Side-chain substitutions in a nanobody against a halobacterial blue copper protein

The nanobody covers a surface made mostly of loops on a blue (type 1) copper domain-containing protein from Halobacteria. Methionine, phenylalanine, alanine and proline offer nonpolar patches, with polar and charged groups alongside. All structures and binding effects here are predictions from computer-generated interfaces, not measurements.

Target: MSNTLADLRTTRRAYLKAAGAVTLGLSVLAGCSARGAPDSPSGPLLASEPAYGDWFSGVDAYEGTFDMREQSSVTVTVGAKDRMGYFSFDPAAVAVSPGTTITWEWSGEGGGHDVVELDGRFSSGALADHAGHTFSHVFDDPGIYPYYCTPHRAMGMRGAVYVLA

Starting nanobody: QVQLVESGGGVVQAGGSLRLSCAASGSTSNIAVMAWYRQAPGNVRRLVAAIMVSTGFTNYEDSVRGRFTISRDNAENTVSLQMNSLKPEDTAIYYCNVEEISPGGYWYKESWGQGTQVTVSS

Co-folded model of the target and the binder:
């Protein structure tokens, strides 16, 4: 488990490998460097992961689903820093209530990125590469919404929104 | 236009090894990512491993990490997949995949090989 600490790292940090449902403690309250400004959402993970199948296999940014159901809006960074450069969504997976707006905000790093839901339920359109570019979607219907960056899907640039009542 | 030619598939006993190879030819200057996918009977095509051309960074799906190694030969634009400790659940058609991104990100294109069968018997 602990490999690289991460796991754990455990303990404090970002993590962890998917091996079926992962029950992480709620410890990662992130290194909130700028509490007054929007940065990566942090907070407790869901106690039980939804059925993503193998969607997050090979996605290092995935450490469980952040429970954001008490927030009316959530921001996800497109092109967040990872071990390969800037090829991740941060957070990779979020749980929200129906009616929540999610805004994807481009970091401007990693080249061109987009946000495309696996079944075509939303798409940000053409690749964008400048900081501050945004795309928003309001999630009304419960379900799992896996999404990816088209040119970087194979490098692990995948995420999901879990909408539950 | 990128053309992909795969080779190296076959039948092997569990615990054995195979090496797949994929040669990319044509207009290869915009290749950004080279990858292997596989499709088992009755399943969707899934990522196995990928390598980013500009950096050499690699990514692996969880079930093959530590057993499979993707590598690239710059001189020949060839991507290989060394598959060790093979298991029956590795049986699938393996596809080479290339993703091109133009300078500046104006267009994106994906190319696929025809696939090569890997069968792992008990």
């Amino acid at each position: 488990m602990s490999n690289t600490l991460a796991d754990l790292r455990t303990t404090r940090r970002a993590y962890l490998k998917a091996a079926g449902a992962v029950t992480l403690g709620l410890s990662v309250l992130a290194g909130c460097s700028a509490r007054g400004a929007p940065d990566s959402p942090s907070g407790p993970l869901l106690a039980s992961e939804p059925a993503y199948g193998d969607w997050f296999s090979g996605v290092d940014a995935y450490e469980g689903t952040f429970d954001m159901r008490e927030q009316s809006s959530v921001t996800v960074t497109v092109g967040a820093k990872d071990r390969m450069g800037y090829f991740s969504f941060d957070p990779a997976a979020v749980a929200v209530s129906p009616g929540t707006t999610i805004t994807w905000e481009w970091s401007g790093e990693g080249g061109g990125h987009d946000v495309v839901e696996l079944d075509g339920r939303f798409s940000s359109g053409a690749l964008a590469d400048h900081a501050g570019h945004t795309f928003s979607h309001v999630f009304d219907d419960p379900g799992i919404y896996p999404y990816y960056c088209t040119p970087h899907r194979a490098m692990g640039m995948r995420g999901a929104v879990y909408v539950l009542a | 236009q990128v053309q992909l030619v795969e080779s190296g598939g076959g039948v092997v006993q569990a615990g054995g090894s195979l090496r797949l190879s994929c040669a990319a030819s044509g207009s290869t200057s915009n290749i950004a990512v080279m990858a292997w996918y596989r499709q088992a009977p009755g399943n969707v095509r899934r990522l196995v491993a990928a390598i980013m051309v500009s950096t050499g960074f690699t990514n692996y799906e969880d079930s093959v990490r530590g057993r499979f190694t993707i590598s690239r030969d710059n001189a020949e634009n060839t991507v290989s997949l060394q598959m060790n400790s093979l298991k029956p659940e590795d049986t699938a058609i393996y596809y080479c995949n290339v993703e091109e991104i133009s300078p500046g990100g104006y267009w994106y294109k994906e190319s696929w090989g025809q696939g090569t069968q890997v069968t792992v018997s008990s």

Numbering is sequential along each chain, not by an antibody scheme. Substitutions are always in the nanobody, and each step is built on and compared with the best design so far.

1. Met52 to Val and Phe57 to Tyr alter CDR2, where Met52 rests on the target's Phe87 and Met155, and Phe57 on its Met84. The variant is predicted to bind much more weakly. It has no reliable pose, but valine may be too short to replace methionine in this nonpolar patch.

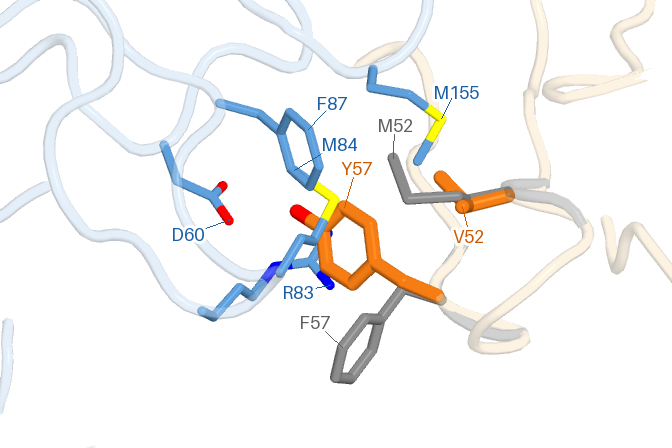
Met52 to Val and Phe57 to Tyr overlaid near target Met84, Phe87 and Met155, with old side chains gray, new ones orange and target residues blue. The close-ups each come from a single predicted structure, whose polar contacts are dashed; the text counts only contacts that most of the models share.

2. Met52 to Gln comes with Asn59 to Leu. Asn59 hydrogen-bonds to the backbone of target Gly58 and Ala154 and lies against Gly58 and Met155. This is a far poorer predicted binder, with no trustworthy pose. Leucine's side chain cannot make those bonds, and glutamine brings polarity to a greasy spot, so either could be responsible.

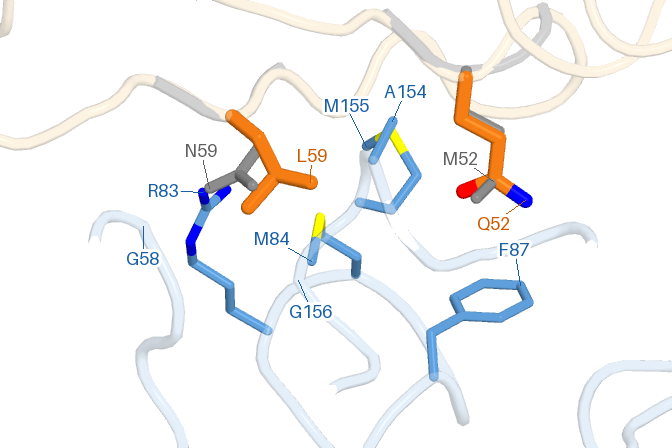
Met52 to Gln and Asn59 to Leu overlaid near target Gly58, Phe87 and Met155.

3. Ala50 to Ser and Phe57 to Ser replace CDR2 residues touching target Ala154 and Met84, respectively. Predicted binding is much weaker, and the placement becomes uncertain. Hydroxyl groups may be a poor match for these nonpolar partners.

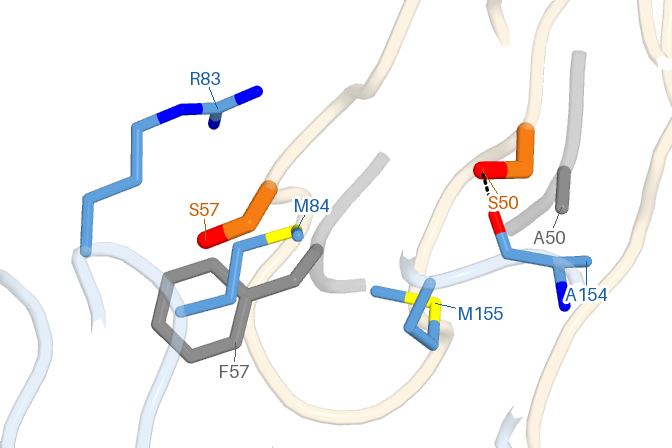
Ala50 to Ser and Phe57 to Ser near target Met84 and Ala154.

4. Ile51, which only grazes target Met155, becomes Arg, and the hydrogen-bonding Asn59 becomes His. The pair is predicted to bind far more weakly. No clear pose emerges. Histidine may not reproduce asparagine's bonding geometry, and arginine could disturb a position that usually faces the nanobody's core.

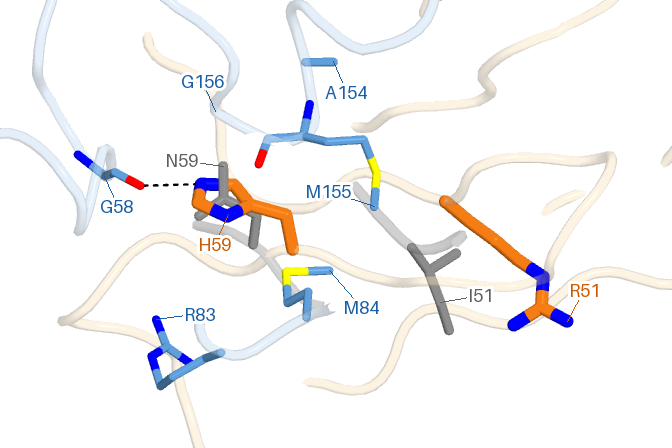
Ile51 to Arg and Asn59 to His near target Gly58, Ala154 and Met155.

5. Ile51 to Gln and Asn59 to Ile revisit the same sites beside target Met155. The result is a much poorer predicted binder without a dependable pose. Isoleucine cannot bond to the target backbone as asparagine does, though Gln51 may also contribute.

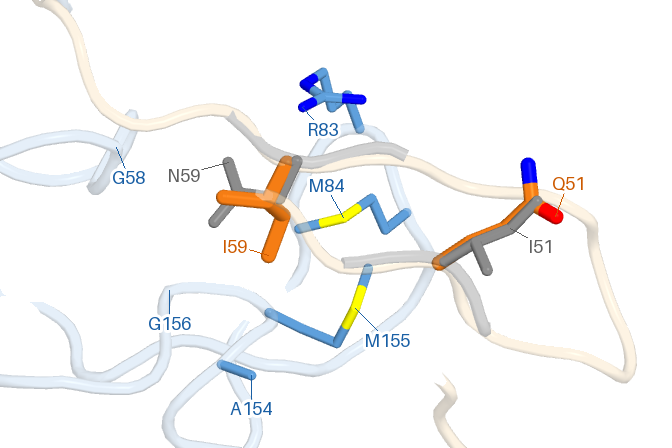
Ile51 to Gln and Asn59 to Ile overlaid near target Gly58, Ala154 and Met155.

6. Met52 to Tyr and Asn59 to Tyr replace two residues that both lean on target Met155. The design is expected to bind far more weakly and finds no convincing pose. Two bulky rings may crowd this closely fitted region.

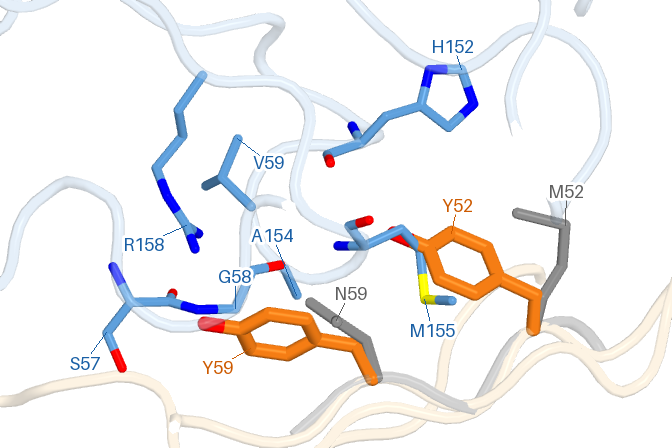
Met52 to Tyr and Asn59 to Tyr overlaid near target Gly58, Ala154 and Met155.

7. Val33 to Tyr changes a CDR1 contact with target Met155, and Tyr108 to Ile a CDR3 contact with target Thr150 and Pro151. The variant is predicted to bind more weakly. Yet Tyr33 keeps Met155 and hydrogen-bonds to His152, Ile108 adds target Leu127, and the nanobody's Glu99 settles against Pro151. These added contacts do not explain the decline.

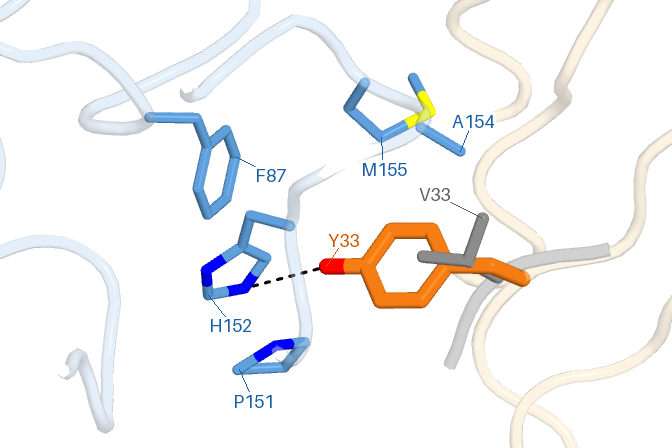
Val33 to Tyr near target His152 and Met155.

8. Ala32 to Ser alters a residue with no lasting target contact, while Val33 to Ile lengthens the one on target Met155. This design is predicted to bind more tightly, and both substitutions are kept. Ile33 reaches His152 as well as Met155, while Ser32 stays off the target. The extra carbon plausibly improves the fit, although serine could act indirectly.

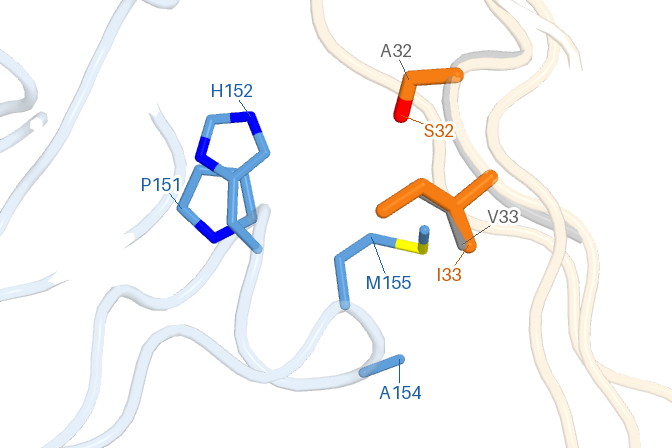
Ala32 to Ser and Val33 to Ile near target His152 and Met155, with the old binder overlaid.

9. Glu99 to Pro and Gly105 to Met are both in CDR3. Glu99 brushes target Thr150, Pro151, His152 and Ala154, and Gly105 brushes Leu127. Predicted binding is essentially unchanged, so neither is kept. The pose shifts, with Met105 lying on target Leu127, Ala128 and Asp129, and Pro99 just grazing Pro151. The rearrangement may offset any gain from the new packing.

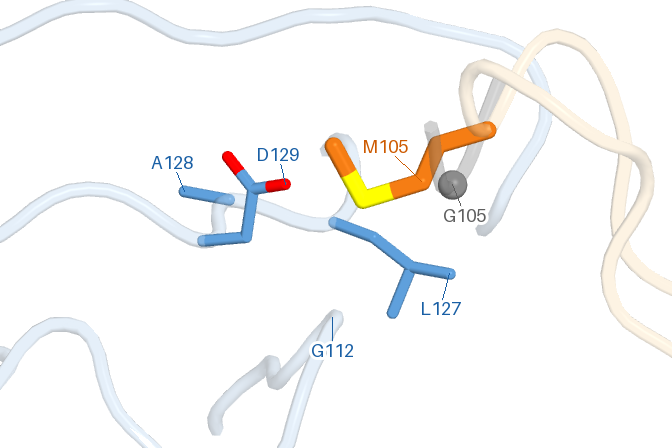
Gly105 to Met near target Leu127, Ala128 and Asp129.

10. Ala50 to Arg and Tyr108 to Lys replace the residues against target Ala154 and the Thr150–Pro151 pair. A far poorer predicted binder results, with no reliable pose. Long, charged side chains probably suit these uncharged surfaces badly, especially where only an alanine sat.

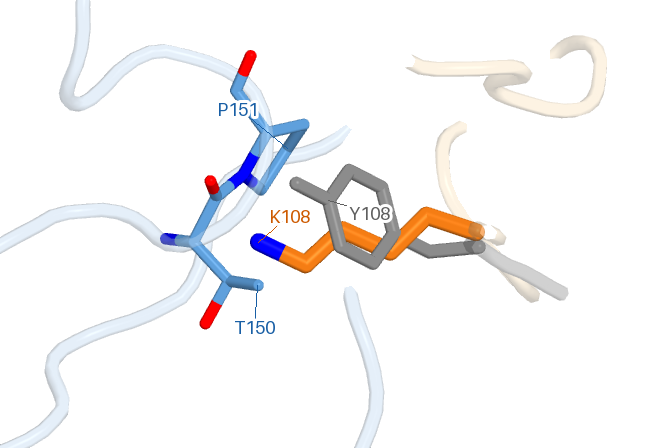
Tyr108 to Lys overlaid near target Thr150 and Pro151.

11. Tyr108 to Trp enlarges the ring on target Thr150 and Pro151, and Glu110 to Arg reverses a charge with no steady partner. The variant is predicted to bind much more weakly. Trp108 keeps Thr150 but loses Pro151, and Arg110 finds no partner either. Losing the ring-on-proline contact may matter, though the charge reversal could too.

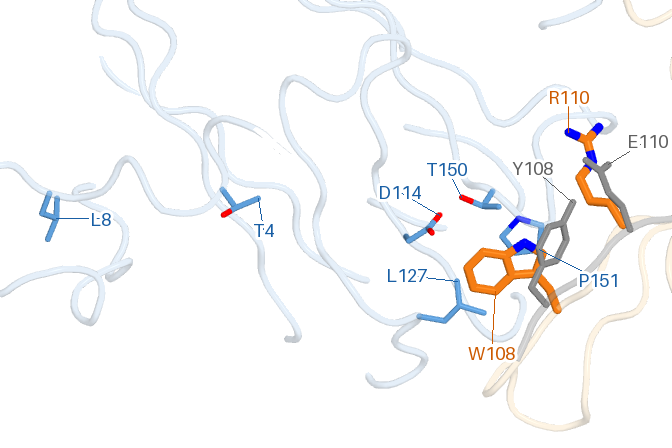
Tyr108 to Trp and Glu110 to Arg near target Thr150 and Pro151.

12. Asn59 to Met changes the residue bonded to the target's Gly58 and Ala154 backbone, and Glu110 to Tyr changes one off the interface. Predicted binding is far weaker, and the pose is unresolved. Since Glu110 has no contact to lose, the missing asparagine amide is the likelier cause.

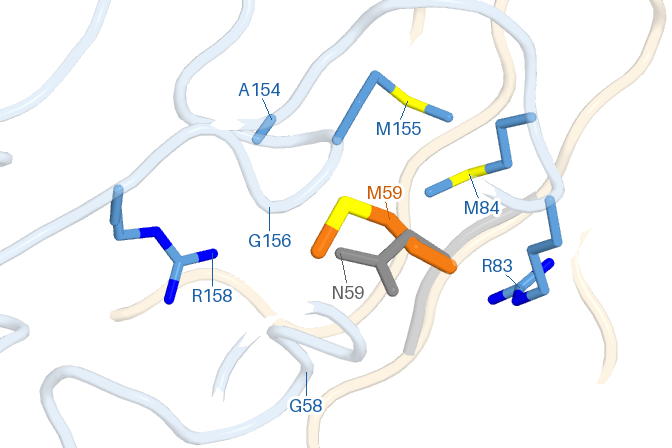
Asn59 to Met overlaid near target Gly58, Ala154 and Met155.

13. Ile33 to Val reverts the residue on target His152 and Met155, and Glu99 to His replaces a light contact around Pro151. This is a poorer predicted binder. Val33 touches only Met155, while His99 hydrogen-bonds to the target's Thr150 backbone. That fits a preference for isoleucine at 33, but histidine may carry its own cost.

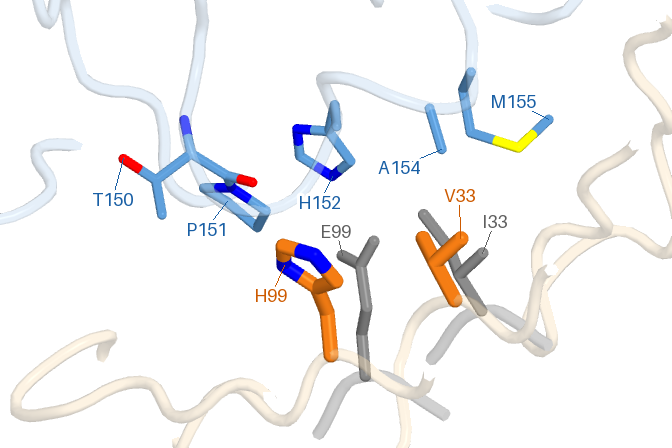
Ile33 to Val and Glu99 to His near target Thr150, His152 and Met155.

14. Tyr108 to Glu swaps out the ring on target Thr150 and Pro151, and Glu110 to Asp shortens a noncontacting side chain. The design is predicted to bind more weakly. Neither new residue holds a target contact, so lost tyrosine packing is the simplest explanation.

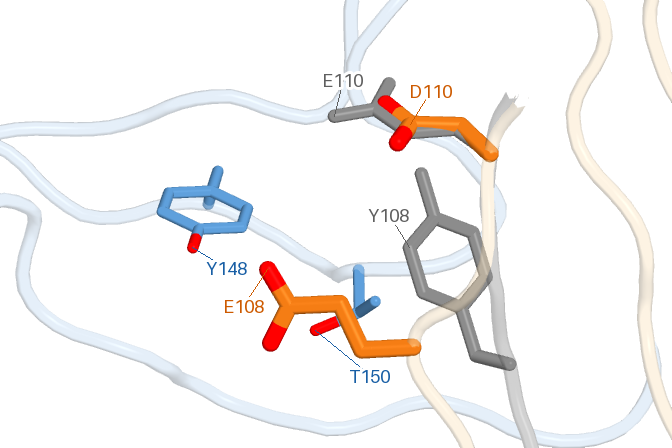
Tyr108 to Glu and Glu110 to Asp near target Tyr148 and Thr150, with the old binder overlaid.

15. Phe57 to Ala trims the side chain on target Met84, and Tyr106 to Phe removes a hydroxyl from a CDR3 residue with no steady contact. The result is a better predicted binder, and both carry forward. Ala57 still meets Met84, and Phe106 stays off the target. A ring at 57 therefore seems unnecessary, though the contacts do not reveal which substitution helps.

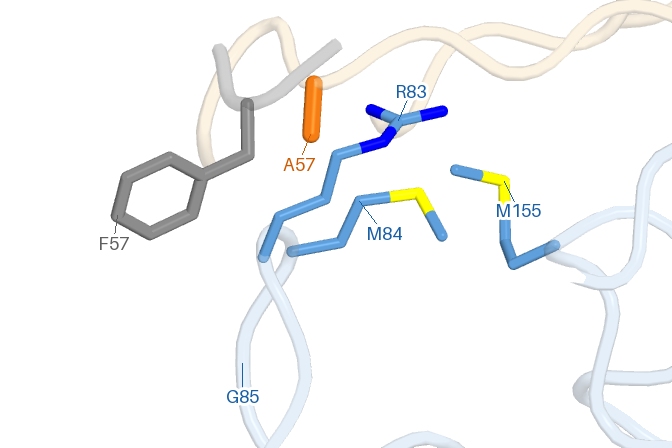
Phe57 to Ala near target Arg83 and Met84.

16. Gly105 to Lys and Tyr108 to Lys replace a faint contact with target Leu127 and the packing on Thr150 and Pro151. The variant is expected to bind much more weakly. Lys105 has no steady partner, Lys108 retains only Thr150, and the nanobody's Thr58 loses its backbone hydrogen bond to target Arg83. Uncovering Pro151 may loosen the wider interface.

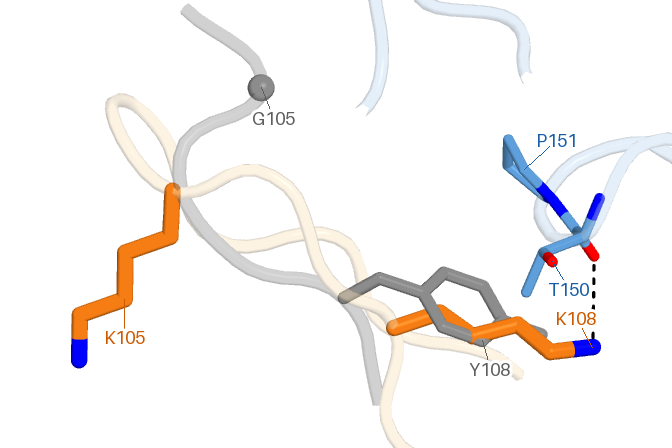
Gly105 to Lys and Tyr108 to Lys near target Thr150 and Pro151.

17. Asn59 to Ser shortens the side chain bonded to target Gly58 and Ala154, and Glu99 to Ala trims one skimming Thr150, Pro151 and Ala154. This is a poorer predicted binder. Ser59 still touches Met155 but loses the backbone bonds, probably for lack of reach, while Ala99 only grazes Pro151.

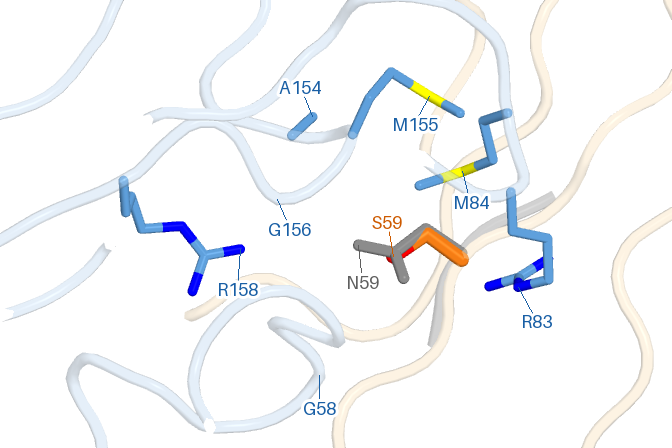
Asn59 to Ser near target Gly58, Ala154 and Met155.

The best design overall comes from step 15 and carries Ser32, Ile33, Ala57 and Phe106. It is predicted to bind much more tightly than the start, with a confidently modelled interface.

Final nanobody: QVQLVESGGGVVQAGGSLRLSCAASGSTSNISIMAWYRQAPGNVRRLVAAIMVSTGATNYEDSVRGRFTISRDNAENTVSLQMNSLKPEDTAIYYCNVEEISPGGFWYKESWGQGTQVTVSS

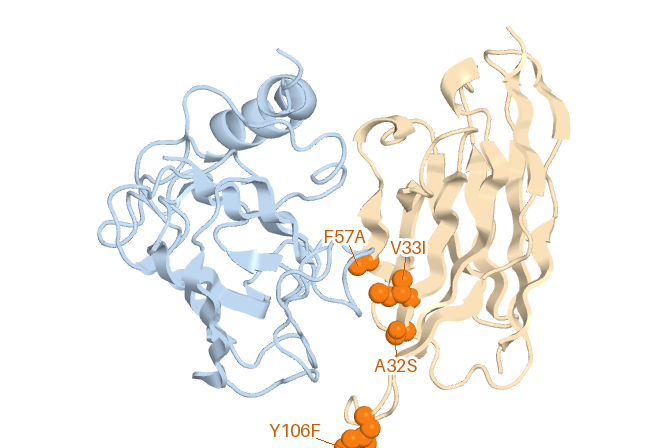
The final complex, with the target pale blue, the nanobody pale orange and side chains differing from the start as orange spheres.

The predictions favor nonpolar cover for the target's Met155 and its neighbors: Ile33 and Met52 on Met155, Met52 also on Phe87, and Leu47 and a small Ala50 on Ala154. Ile33's contact with His152 does not persist in the final model. Alanine at 57 suffices for target Met84. The predictions also favor Asn59, whose amide bonds to the target backbone, and Tyr108 across Thr150 and Pro151. Every variant replacing either is a poorer predicted binder, though each includes a second substitution.

Polar contacts complete the interface but are never substituted. The nanobody's Arg46 forms a salt bridge with target Asp54, its Glu61 and Asp62 hydrogen-bond to target Ser57, and its Thr58 backbone bonds to target Arg83, which also lies near the like-charged nanobody Arg65.

The modelled results argue against polar or charged residues at 50, replacing Met52, bulky or purely nonpolar residues at 59, and charge at 108. Extra contacts alone are no guarantee of tighter predicted binding.